User: A glutamate on one helix of my target meets the backbone of a nanobody's CDR2 loop. The target is a winged helix-turn-helix transcriptional regulator from the Asgard group, possibly just one domain of it.

Target: MSDEDLEAWRKRALEKNPQRDPLDEHRRALRAMQNPIRREIISMLKEEALSTDELAKSLNLDEKTLQYHLQFLKDIFFIKIEGNIVDLTPPGVAYARKVLE

Starting nanobody: QWQLVESGGGLVQAGGSLRLSCTASGFTISTRLMGWYRQTAGNEREWVAFILILGLTNYADSVKGRFTISRDNAKNTVYLQMNSLKPEDTAVYYCAAREFRGRGRYGENNLYWGQGTPVTVSS

Computed backbone of the complex, before any changes:
């Protein structure tokens, strides 16, 4: 995913909610990503989209604990969830490429 | 043509130690979830330990505090250090790797296995 894809996503997101504060969102993302479990989730999703069952098994977490971590990642716009399938958003891909290398 | 080759198994007395090695070829372990399982006759394979992509480790309760999983990315090798061994640790130990199919796929949880290395812990 290119930097152009990320910028297009950010532009569309801001058009949908002009009151968003990108600096505050960046700060929240930094705090959320200090947790090693959430960093591992992003690293696995960098490789492929995964089901919630697959993530729970891989991390050795019960479903409630997994959903807790997934909610943090949704709130910072790093993941999207469709049914039981979890995948990275453009911001999530950008984080994985630039920070978790 | 992924390949996992385990080594380091053998016969050891209770209280002893062994270090298992698993060398991978055909893929790079640093981008994979790697782990160890074990199996006794007539039973399903039992999970023992995982090391995740960024190095977070998880262990089965039965081995926690006695076994340590680690990796050496430069040698493409995963290790299982087994200390304070008990007769109930007797099993064939298998190295496992999670196959990822690439972005945009909804994956099955595919674990690839080595041939296994037998460990016998005597009284």
């Amino acid at each position: 995913m290119s930097d152009e894809d990320l910028e297009a996503w950010r532009k569309r997101a801001l058009e949908k909610n002009p009151q968003r504060d990108p600096l505050d969102e960046h700060r929240r993302a930094l705090r959320a990503m200090q947790n090693p479990i959430r960093r591992e989730i992003i690293s696995m999703l960098k490789e492929e989209a995964l089901s919630t069952d697959e993530l729970a098994k891989s991390l050795n977490l019960d479903e409630k604990t997994l959903q807790y971590h997934l909610q943090f990642l949704k709130d910072i716009f790093f993941i999207k969830i469709e049914g039981n399938i979890v995948d990275l958003t453009p911001p999530g891909v950008a984080y994985a490429r630039k920070v978790l290398e | 043509q992924w390949q996992l080759v385990e080594s380091g198994g053998g016969l050891v007395q209770a209280g002893g130690s062994l270090r298992l090695s698993c060398t991978a070829s055909g893929f790079t372990i640093s981008t994979r979830l790697m782990g160890w399982y074990r199996q006794t006759a007539g039973n399903e394979r039992e999970w023992v330990a995982f090391i995740l992509i960024l190095g977070l480790t998880n262990y089965a309760d039965s081995v926690k505090g006695r076994f340590t999983i680690s990796r050496d990315n430069a040698k493409n090798t995963v290790y299982l250090q087994m200390n304070s061994l008990k007769p109930e640790d007797t099993a064939v130990y298998y190295c496992a790797a999670r196959e990822f199919r690439g972005r945009g796929r909804y994956g099955e949880n595919n674990l690839y296995w080595g041939q296994g290395t037998p460990v016998t812990v005597s009284s």

How do they fit together?

Reply: That glutamate is the target's E40, which hydrogen bonds to the backbone of binder residues I53 through L56. CDR3 reaches other acidic target residues, including E48, E54 and D87. Numbering is sequential along each chain, not an antibody scheme. All structures and outcomes here are predicted rather than measured, and real binding may differ.

User: Does G102L compromise binding relative to the starting design?

Reply: Yes, severely, in the prediction. This CDR3 glycine only grazes the target's E47 and E48, and with leucine no reliable complex emerges. The loop may need glycine's small size or backbone freedom.

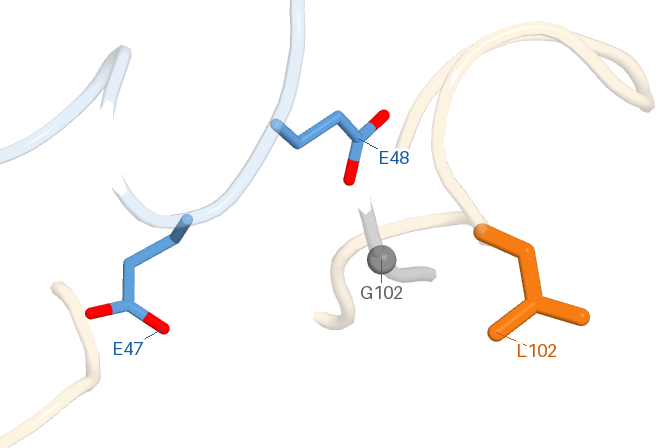
G102L, with the old residue in gray, the new in orange, and target residues E47 and E48 in blue. The close-ups each come from a single predicted structure, whose polar contacts are dashed; the description keeps to bonds found in a majority of the models.

User: True or false: L54R would favor binding.

Reply: False; it is predicted to disfavor binding strongly. In CDR2, L54 rests against the target's R39, E40, S43 and L100. The arginine variant has no dependable placement, perhaps because it brings a long, positive side chain beside R39.

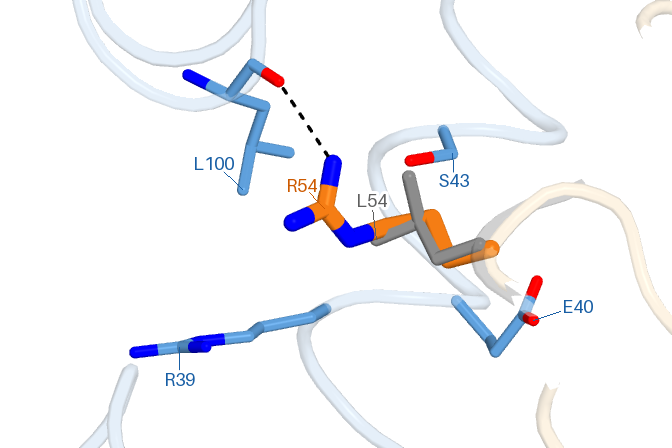
L54R with target residues R39, E40, S43 and L100.

User: Say what F100M with Y106F does to the interaction.

Reply: The pair loosens the modelled interaction. In CDR3, F100 lies against the target's E47, E48 and L50, while methionine keeps only E47. Y106 touches the target's A49 and I85, while phenylalanine finds no lasting contact. A new hydrogen bond from binder N109 to target E48 apparently cannot compensate, though neither change can be blamed alone.

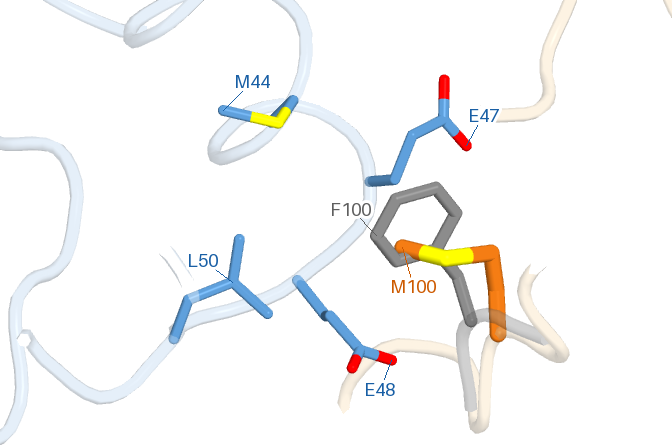
F100M with target residues M44, E47, E48 and L50.

User: Tell me whether R98H improves affinity.

Reply: No, predicted affinity drops sharply. R98 in CDR3 forms a salt bridge with the target's E54, and the variant cannot be placed with confidence. Histidine is shorter and mostly neutral, so it probably cannot sustain that pairing.

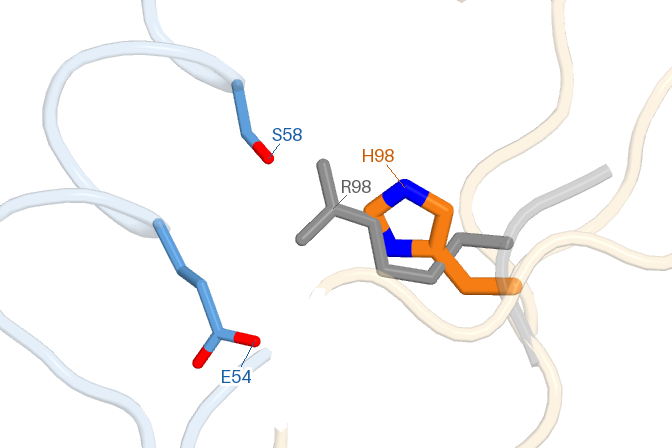
R98H with target residues E54 and S58.

User: Determine whether binding rises after R103G with R105L.

Reply: No, computed binding falls steeply. In CDR3, R103 forms a salt bridge with target D87 and a hydrogen bond to the backbone of target L45, while R105 only brushes the target's E48 and A49. The variant has no convincing bound arrangement. Losing R103's bonds is a plausible cause, but the changes are not tested separately.

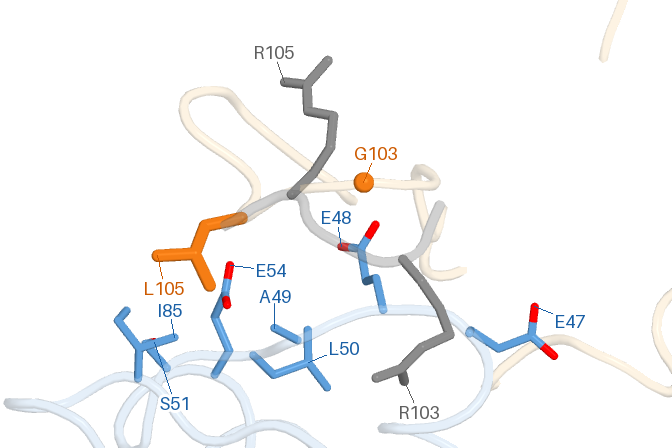
R103G and R105L with target residues E47, E48, A49, L50, S51, E54 and I85.

User: Should I expect L52G to boost binding?

Reply: No, expect a large decline. L52 in CDR2 sits against the target's E40 and L59, and glycine leaves the docking uncertain. Removing the side chain likely opens a gap and slackens the loop.

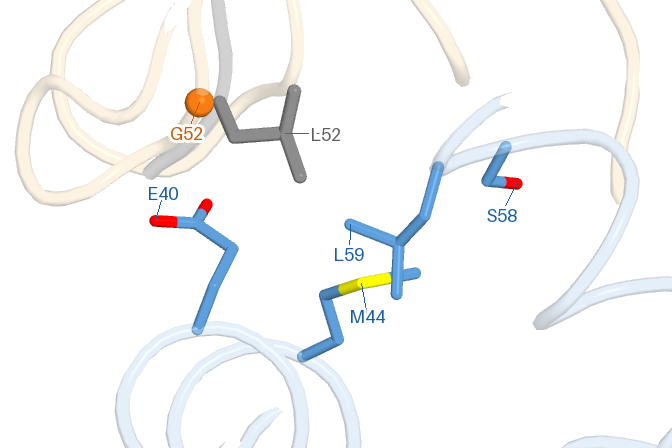
L52G with target residues E40, M44, S58 and L59.

User: Does L54Y compromise binding?

Reply: Yes, predicted binding suffers badly. Leucine's fit among the target's R39, E40, S43 and L100 gives way to an unresolved complex. Since arginine also fares poorly, this spot may lack room for larger, more polar side chains.

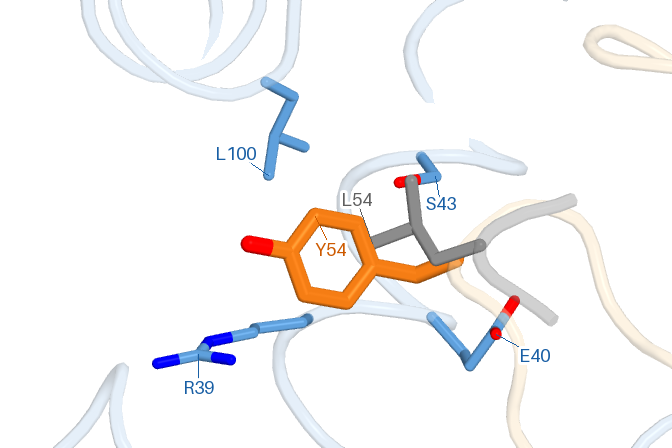
L54Y with target residues R39, E40, S43 and L100.

User: True or false: relative to the starting design, R98K would favor binding.

Reply: True, as modelled, and this variant becomes the best design so far. Lysine keeps the salt bridge to target E54 without arginine's additional packing there. Alongside the histidine result, this suggests that positive charge matters, though the contacts do not explain lysine's advantage.

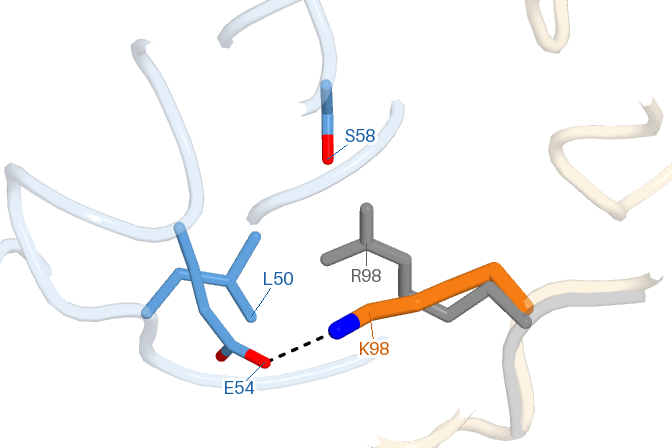
R98K with target residues L50, E54 and S58.

User: With K98 carried forward, say what L56K does to the interaction.

Reply: It greatly loosens the predicted interaction. L56 in CDR2 covers the target's P36, I37 and E40, and its backbone bonds to E40. Lysine yields no trustworthy complex, plausibly because its charge suits the nonpolar P36 and I37 poorly.

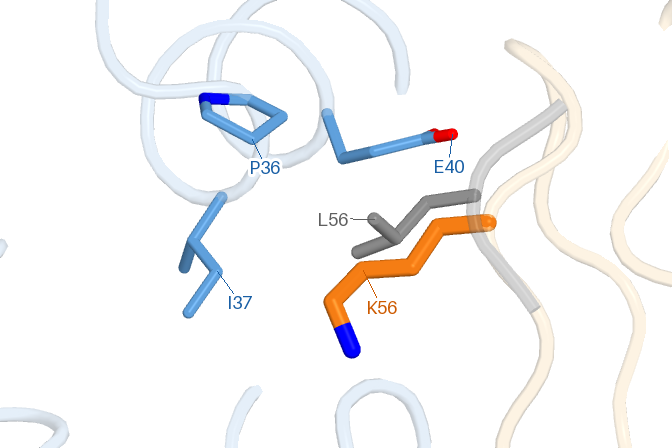
L56K with target residues P36, I37 and E40.

User: Tell me whether L33I with G102N improves affinity.

Reply: No, computed affinity drops. In CDR1, residue 33 trades target S58 for target M44. G102 has a backbone hydrogen bond to target E48 in the best design so far, but asparagine merely skims that residue. Binder R103 also loses its bond to the backbone of target L45. A disturbed CDR3 could be responsible, although L33I may contribute.

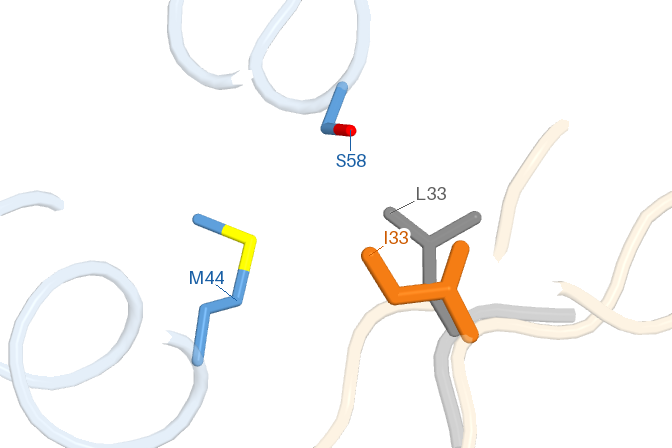
L33I with target residues M44 and S58.

User: Determine whether binding rises after K98L.

Reply: No, it is predicted to fall a long way. Leucine cannot replace lysine's salt bridge to target E54, and no clear binding mode remains. As with histidine, the missing charge is the likely reason.

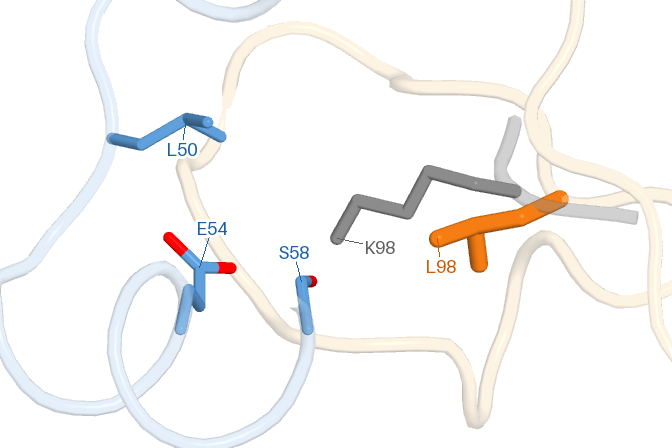
K98L with target residues L50, E54 and S58.

User: Should I expect G107I to boost binding?

Reply: No, expect a decline. G107 in CDR3 lightly touches target E54, and isoleucine makes no consistent contact. That small loss explains little, but a branched side chain may restrict the loop's shape.

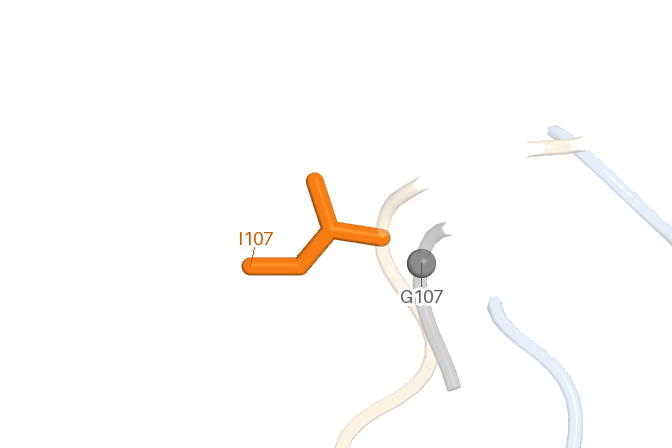
G107I, with no target residue near enough to draw.

User: Does Y106I with E108T compromise binding relative to the best design so far?

Reply: No, it is a predicted improvement, and both changes carry forward. Y106 by now contacts the target's S51 and I85, and isoleucine keeps I85. Residue 108 only grazes target E54 before and after.

Elsewhere, binder R105 and G107 gain backbone hydrogen bonds with the backbone of target A49, and binder K98 gains a salt bridge to target E48, while binder F100 leaves target L50. CDR3 seems to settle against the target's strand, and shedding a negative charge may suit this acidic surface. Neither change can take the credit alone.

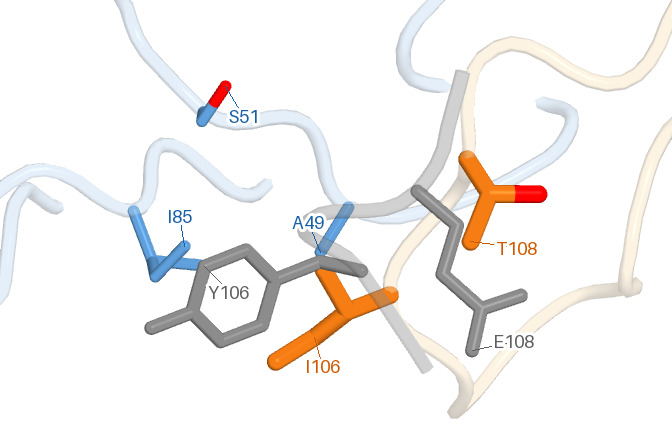
Y106I and E108T with target residues A49, S51 and I85.

User: True or false: I53L would favor binding.

Reply: False; modelled binding is about the same, so I53 stays. Either side chain in CDR2 lies against the target's S43 and M44, with the backbone bonded to E40. Binder Y59 gains a backbone hydrogen bond to target N60 while binder L52 loses target L59, shifts that may offset each other.

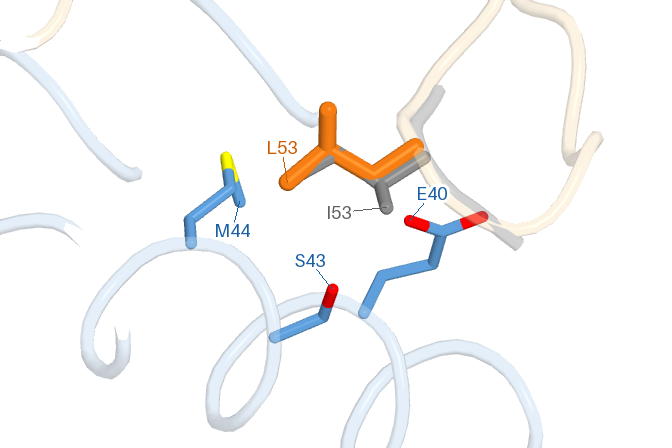
I53L with target residues E40, S43 and M44.

User: Say what E99I does to the interaction.

Reply: Nothing notable; the predicted interaction holds, and E99 stays. Both side chains at this CDR3 position scarcely reach target E48, which may explain the tolerance. Binder L52 loses contact with target M44 at no evident cost.

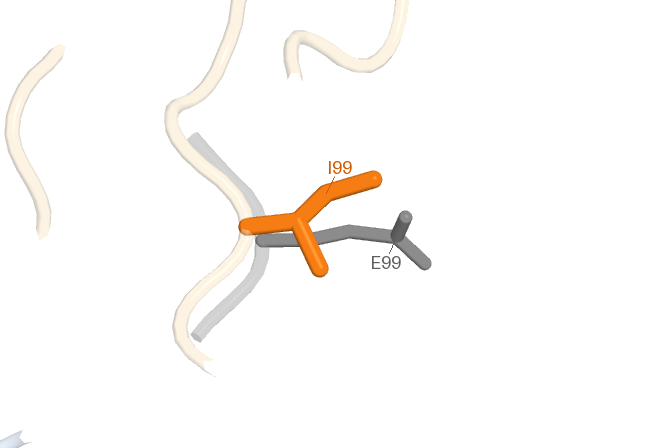
E99I, with no target residue near enough to draw.

User: Tell me whether N109G improves affinity.

Reply: Yes, predicted affinity improves, and the change is kept. N109 in CDR3 presses against target E54, whereas glycine hardly touches it. In CDR2, N58 gains a hydrogen bond to the backbone of target S58. Less bulk may let the nanobody seat itself better.

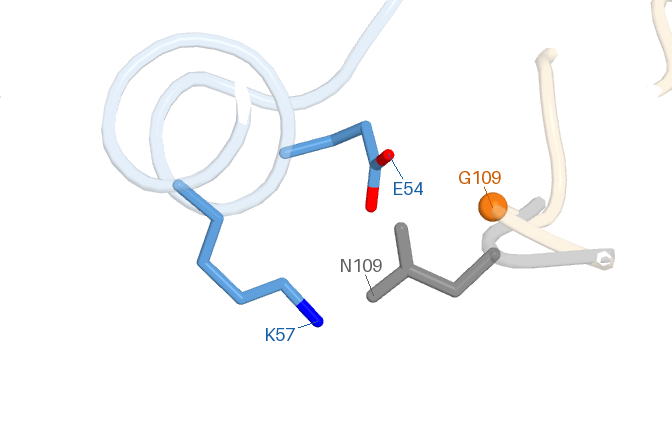
N109G with target residues E54 and K57.

User: Which design is best overall?

Reply: The one carrying R98K, Y106I, E108T and N109G, which is predicted to bind far better than the start and has a confidently modelled interface.

Final nanobody: QWQLVESGGGLVQAGGSLRLSCTASGFTISTRLMGWYRQTAGNEREWVAFILILGLTNYADSVKGRFTISRDNAKNTVYLQMNSLKPEDTAVYYCAAKEFRGRGRIGTGNLYWGQGTPVTVSS

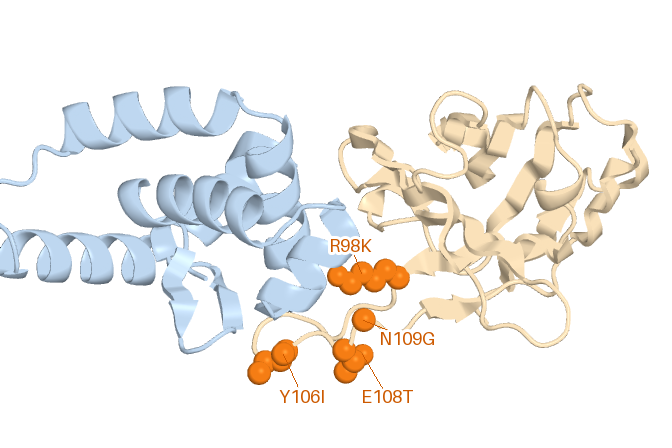
The final complex, with the target pale blue, the binder pale orange and side chains that differ from the start as orange spheres.

User: What does this target want from a binder?

Reply: The predictions favor a CDR2 whose backbone bonds to target E40, with leucines at binder positions 52, 54 and 56 and either isoleucine or leucine at 53. In CDR3, they favor a positive residue at 98, preferably lysine, facing target E54, and glycines at 102, 107 and 109. Paired changes lend less direct support to binder F100 against target E47 and E48, binder R103 against target D87, and binder I106 with T108, in a loop whose backbone pairs with target A49.

They argue against arginine or tyrosine at binder position 54, lysine at 56, removing the side chain at 52, losing the charge at 98, stripping the arginines at 103 and 105 together, and adding bulk at 102 or 107.